The target is the nodulation protein NolR, from Hyphomicrobiales.

Target sequence: MNFRMEHTMQPLPPEKHEDAEIAAGFLSAMANPKRLLILDSLVKEEMAVGALAHKVGLSQSALSQHLSKLRAQNLVSTRRDAQTIYYSSSSDAVLKILGALSDIYGDDTDAVEEKPLVRKSA

Starting binder sequence: PEPPLTPEEEQQRRNVQAARRDPNAPRPSPAIVLRLIQREQRRAARLMAAGRDNSPEAEAAYERLREYDDGYKQFFGEPPPPREEAEAWLRRQ

In silico complex, binder last:
């Protein structure tokens, strides 16, 4: 009678494995303190490489390697204007993950226990 | 893995390091400094692929990149060119 019971023990379908691979690659690209700071800066404004390197405390050659990893996962975009390369991020996934991390670890947990949103209408 | 540095490349590495303290240090070759930068960028990339870019080895690679960038700016008046441009230039050498 339970013809479908054997299906509850079947391996996950290929689509689930493929989704996990994509998500793991995305998370791996973000799994570094400097890359988190880079992404946080680039979701807020477009920046030239030199200014970004200064802001996050990296040499330009080290920043270039971090940006290469982010570019490989399509988390940042480039725009060339003459001799200057600008970076930005319009990734909605990056924005969501940074927001979740803020909720879990930092400003939202510490500052939010005292935040105005709790005191007032949302 | 990267092959060992040649004696000339080792001398140029020392010249870049000396330049941080001595404005009269021997002038390094731009080509060799760019190759040193790319060597460390490849090391960093391998560490990133292995999930080890938060390791002491990665930090050491980033410190060497800072040293080479600073030396390049000191000797040549500008930061090293972007990696793709440096690679293209080096292929023509």
């Amino acid at each position: 009678m339970n013809f479908r019971m054997e299906h509850t023990m079947q391996p996950l379908p290929p689509e689930k494995h493929e989704d996990a691979e994509i998500a793991a690659g995305f998370l791996s690209a973000m799994a570094n303190p400097k890359r988190l700071l880079i992404l946080d800066s680039l979701v807020k404004e477009e920046m030239a490489v030199g200014a970004l390197a200064h802001k996050v405390g990296l040499s330009q050659s080290a920043l270039s390697q971090h940006l290469s990893k982010l570019r490989a996962q399509n988390l940042v975009s480039t725009r060339r204007d003459a001799q200057t390369i600008y970076y930005s991020s319009s990734s909605d996934a990056v924005l969501k993950i940074l927001g979740a991390l803020s909720d879990i670890y930092g400003d939202d947990t510490d500052a939010v226990e005292e935040k105005p949103l709790v005191r007032k209408s949302a | 893995p990267e092959p060992p540095l040649t004696p000339e490349e080792e001398q140029q590495r020392r010249n870049v390091q000396a330049a941080r303290r001595d404005p009269n240090a021997p002038r390094p070759s731009p080509a060799i400094v760019l190759r040193l930068i790319q060597r460390e960028q490849r090391r960093a990339a391998r560490l990133m692929a292995a999930g080890r870019d938060n390791s002491p080895e990665a930090e050491a690679a980033y410190e060497r990149l800072r040293e080479y960038d600073d030396g390049y700016k000191q000797f040549f008046g500008e930061p090293p060119p972007p990696r793709e441009e440096a690679e293209a230039w080096l292929r023509r050498q």

All structures and outcomes described here were computed, and none was measured in an experiment.

The first design changed I to L at position 37, in the binder's second helix, and left the predicted hold on the target looser. I37 had only grazed the target's S61, and with leucine the binder could not be placed reliably. So light a contact did not explain the loss. The starting sequence remained the working design.

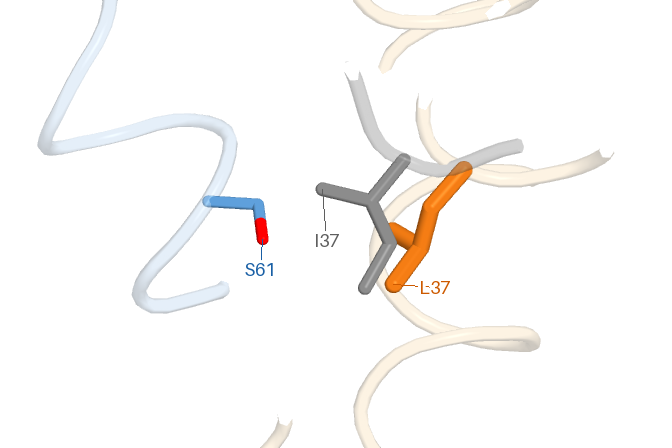
I to L at position 37 beside target S61, with the old side chain gray, the new one orange and target residues blue. In every panel, a dashed line is a polar contact in that particular model; a bond that most other predictions lack is treated as absent in the text.

Once Y to E at position 62 was introduced in the third helix, predicted binding became tighter. Tyrosine had rested against the target's A62 and H66, whereas glutamate hydrogen-bonded to H66. That histidine seemed to suit a carboxylate partner better than an aromatic ring, even though the binder's D69 lost a hydrogen bond to target S59. The change was kept.

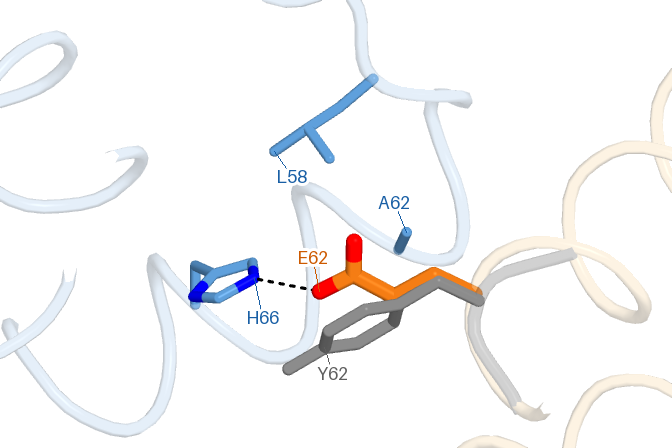
Y to E at position 62, with target L58, A62 and H66.

Modelling suggested that A to L at position 45, with D to E at position 53, greatly hindered recognition. Either residue at 45, in the second helix, only brushed target Q65. At loop position 53, glutamate kept the salt bridge to target R35 but traded a backbone hydrogen bond to target N32 for packing. The longer side chain may have fitted poorly, though the pair could not settle the blame. Both were dropped.

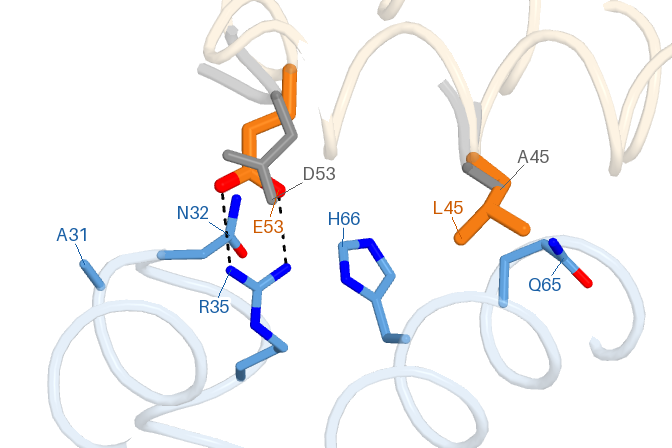
D to E at position 53 and A to L at position 45, with target N32, R35 and Q65.

Changing M to L at position 48, in the second helix, left the computed hold far looser. Methionine had lain against the target's Q65, H66 and K69. Leucine packed against Q65 alone, with a backbone hydrogen bond to K69. Its shorter, branched side chain probably could not span the same surface, and M48 stayed.

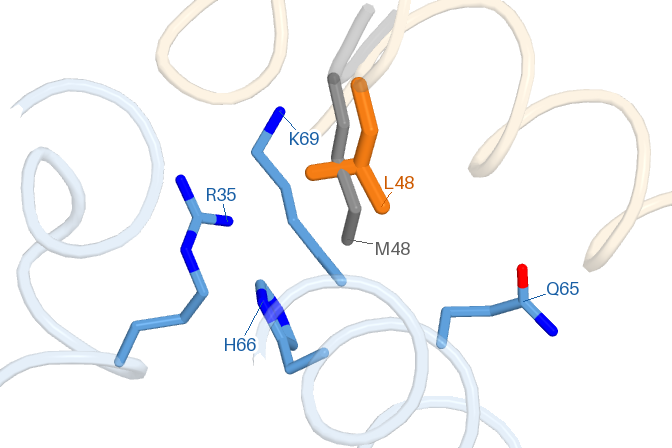
M to L at position 48, with target Q65, H66 and K69.

With N to G at position 24 and A to Q at position 44, the binder was predicted to bind more tightly. Loop position 24 made no lasting target contact in either form. In the second helix, alanine had scarcely reached target Q65, while glutamine settled against target A62 and Q65. This added packing was the likelier cause, although neither change was tested alone. Both entered the working design.

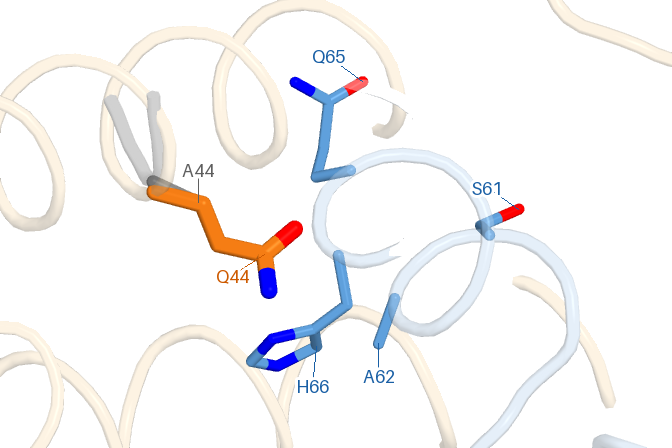
A to Q at position 44, with target A62 and Q65.

The model indicated that M to A at position 48, with L to K at position 65, severely impaired recognition. M48 had covered target Q65, H66 and K69, and L65, in the third helix, had leaned on target S61 and A62. The variant had no dependable bound arrangement and was discarded. Lost nonpolar bulk, a charge at a packed site, or both could have been responsible.

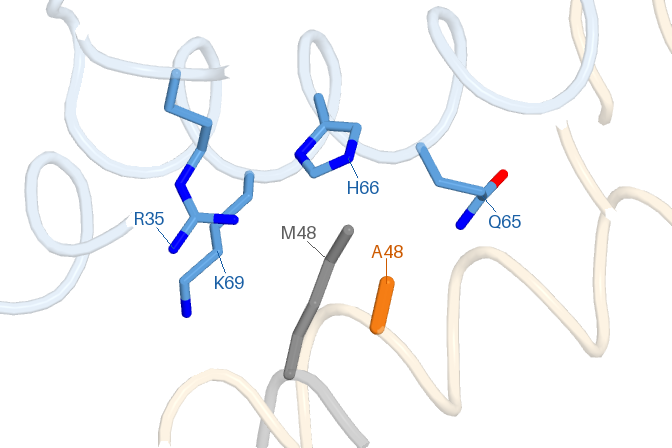
M to A at position 48, laid onto the earlier design's pose, with target Q65, H66 and K69.

Changing D to P at position 69 and R to K at position 83 left the expected hold much looser, with no trustworthy placement. In the third helix, D69 had nestled against target S59 and S61, hydrogen-bonding to the target's Q60 and S61 backbone and S61 side chain. In the fourth, R83 had hydrogen-bonded to target Q65. Proline lacks aspartate's carboxylate and can distort a helix, so it plausibly contributed. Neither change was kept.

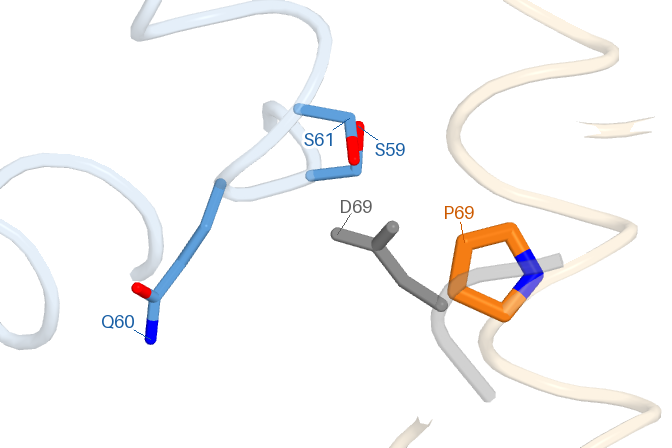
D to P at position 69, with target S59, Q60 and S61.

Once I to T at position 37 was introduced, predicted binding weakened. Threonine skimmed target S61 as isoleucine had. Elsewhere, binder Q41 gained a backbone hydrogen bond to target Q65, but binder Q44 came off target A62 and binder R83 lost its bond to target Q65. Since leucine had also fared worse, isoleucine's particular shape perhaps helped position the helix. I37 stayed.

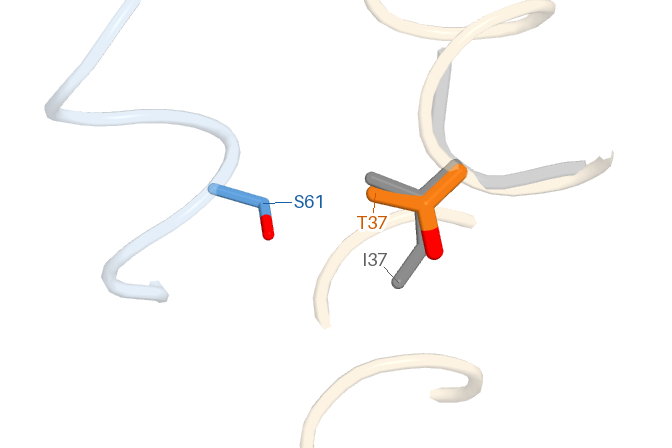
I to T at position 37, with target S61.

Modelling suggested that Q to S at position 41, with D to T at position 53, strongly hindered recognition. Q41, in the second helix, had hydrogen-bonded to the backbone of target S61 and packed against target Q65. D53 had hydrogen-bonded to target N32 and paired with target R35. No convincing complex remained, possibly because serine lacked the reach or threonine the charge, and the pair was set aside.

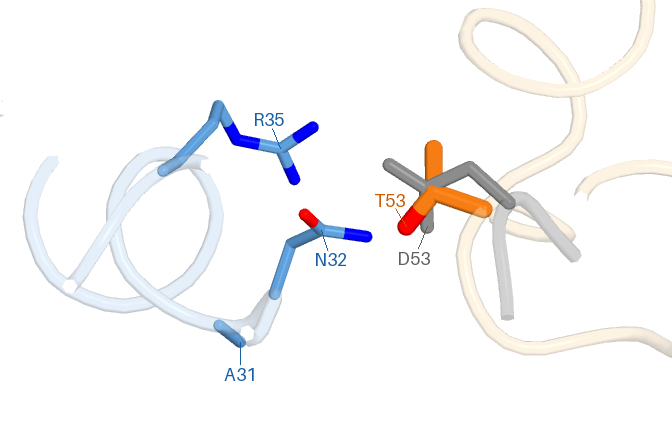
D to T at position 53, with target A31, N32 and R35.

Changing M to F at position 48 and E to P at position 62 left the modelled grip far looser. M48 had spanned target Q65, H66 and K69, while E62 had touched target A62 and bonded to H66. The variant could not be positioned with confidence and was dropped. A rigid ring may have fitted badly, and proline may have disturbed the third helix besides removing the carboxylate.

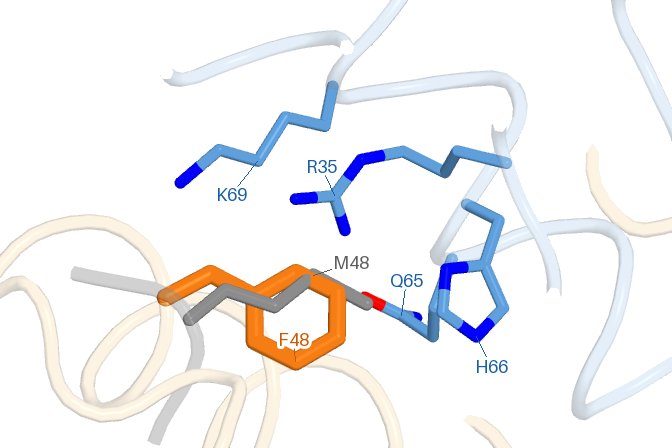
M to F at position 48, with target Q65, H66 and K69.

With R to S at position 66 and D to H at position 69, both in the third helix, predicted binding became much weaker. Arginine's hydrogen bond to the backbone of target G57 gave way to a faint contact with target S59. Histidine lay against target S59 and Q60 but made none of aspartate's hydrogen bonds, probably the costlier loss. New backbone-mediated bonds, from binder Q41 to target Q65 and binder N54 to target A31, did not compensate. The working design stood.

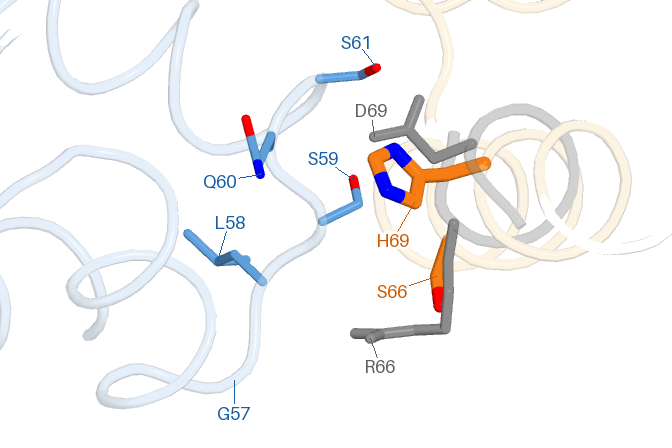
D to H at position 69 and R to S at position 66, with target G57 through S61.

The model suggested that D to E at position 53, this time alone, hindered recognition. Glutamate kept the salt bridge to target R35 and a hydrogen bond to target N32, but packing again replaced the backbone bond to N32. Binder E62 also lost its bond to target H66, although binder Q41 gained one to target Q65. Length apparently mattered even with the charge preserved, and D53 stayed.

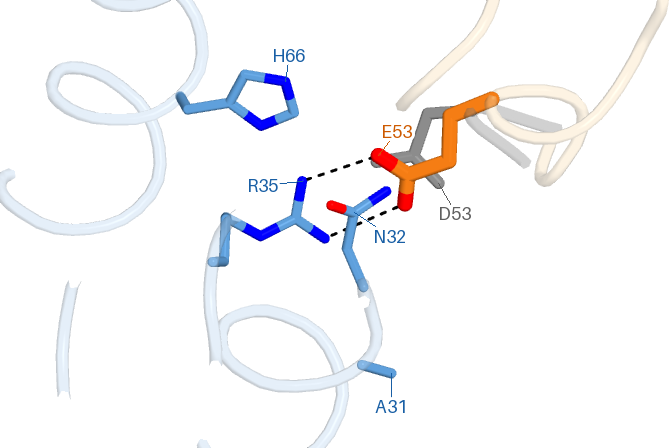
D to E at position 53, with target N32, R35 and H66.

Changing I to H at position 37 and D to S at position 69 left the predicted hold far looser, with no reliable bound position. I37 had been at the fringe of target S61, while D69 had hydrogen-bonded to target Q60 and S61. A short, neutral serine probably could not reproduce those bonds, but histidine may also have contributed. Neither was retained.

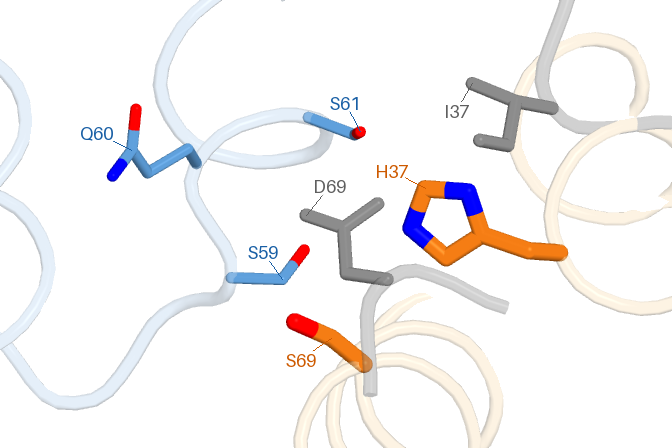
D to S at position 69 and I to H at position 37, with target S59, Q60 and S61.

Once R to A at position 66 and R to P at position 83 were introduced, computed binding tightened. Alanine gave up the bond to target G57 and merely brushed target S59. Proline exchanged a hydrogen bond to target Q65 for packing against target S64, and binder Q44 gained a hydrogen bond to the backbone of target A62. The compact ring may have let the binder seat more closely. Both changes were carried forward.

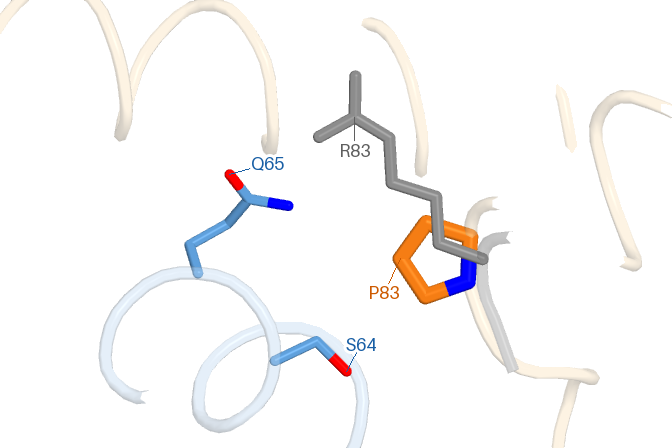
R to P at position 83, with target S64 and Q65.

Modelling suggested that the reversal, A to R at position 66, had little effect on recognition. Arginine recovered its bond to target G57 in place of alanine's slight contact with target S59, and binder E84 gained a salt bridge to target R71. The even result pointed to P83 as the source of the preceding gain. A66 stayed.

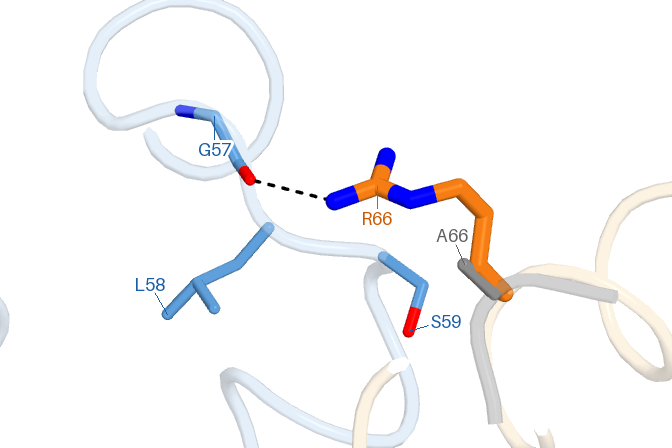
A to R at position 66, with target G57, L58 and S59.

Changing E to A at position 62 left the expected hold looser. Alanine made no stable contact where glutamate had hydrogen-bonded to target H66, and binder Q44 lost its bond to the target's A62 backbone. Glutamate's earlier advantage therefore seemed to involve its polar contact, beyond simply removing tyrosine's bulk. E62 was retained.

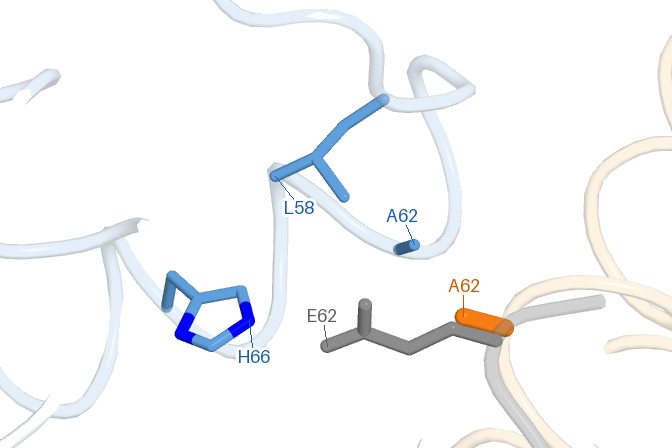
E to A at position 62, with target L58, A62 and H66.

With I to A at position 37 and E to K at position 85, predicted binding became far weaker. Their light contacts, with target S61 and R80 respectively, disappeared. Binder Q41 traded its hydrogen bond to target S61 for packing, binder Q44 lost its bond to target A62, and binder D69 stopped packing against S61. A shifted second helix, or repulsion between R80 and the fourth-helix lysine, might have explained this. Both changes were dropped.

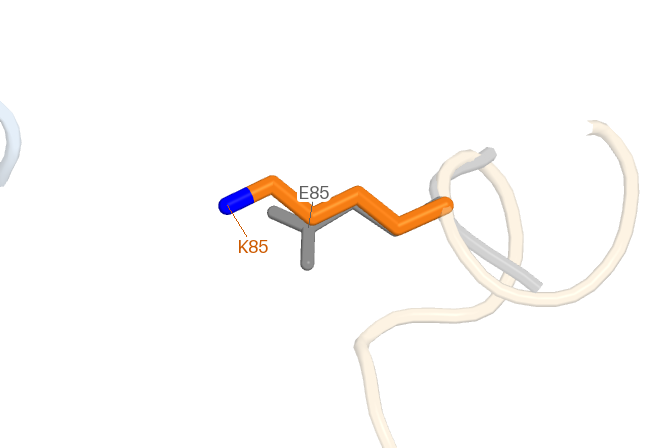
E to K at position 85, with the old binder laid onto the new pose and no target residue close enough to draw.

The model suggested that Q to M at position 17, in the first helix, left recognition about the same. Neither residue steadily touched the target, which probably explained the indifference, although binder E62 gained packing against target A62. The change was not kept.

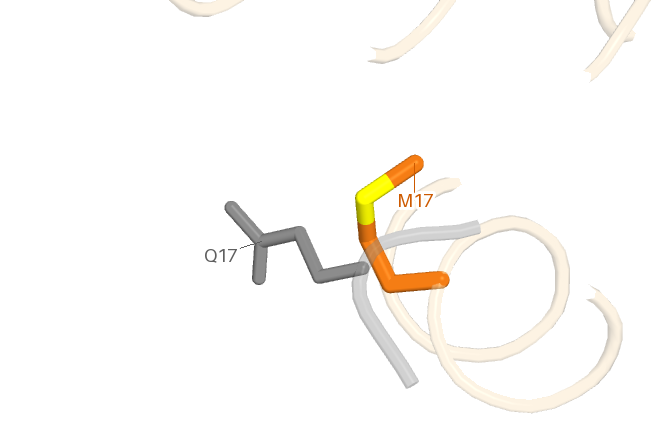
Q to M at position 17, with no target residue close enough to draw.

The best design overall carried N to G at position 24, A to Q at position 44, Y to E at position 62, R to A at position 66 and R to P at position 83. It was predicted to bind far better than the start, with a confidently modelled interface.

Final binder sequence: PEPPLTPEEEQQRRNVQAARRDPGAPRPSPAIVLRLIQREQRRQARLMAAGRDNSPEAEAAEERLAEYDDGYKQFFGEPPPPPEEAEAWLRRQ

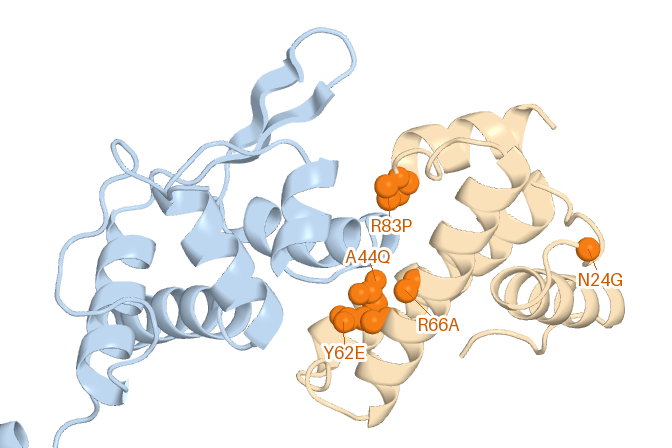
The final complex, with the target pale blue, the binder pale orange and side chains that differ from the start as orange spheres.

Taken together, the predictions favored well-placed acidic side chains on the binder: aspartate at 53 for target N32 and R35, glutamate at 62 for target H66 and, judging from paired changes, aspartate at 69 for target S59 through S61. They also favored a flexible methionine at 48 across target Q65, H66 and K69, proline at 83 against target S64, and isoleucine at 37 despite its slight contact. Binder Q41, Q44 and L65 lined target S61, A62 and Q65, and binder N54 bonded to target A31 and N32, though none was tested alone. Positions 17 and 66 tolerated the single changes tried. The predictions argued against shortening M48, lengthening D53, stripping the carboxylate from 62 or 69, and assuming that a chemically similar residue would fit equally well.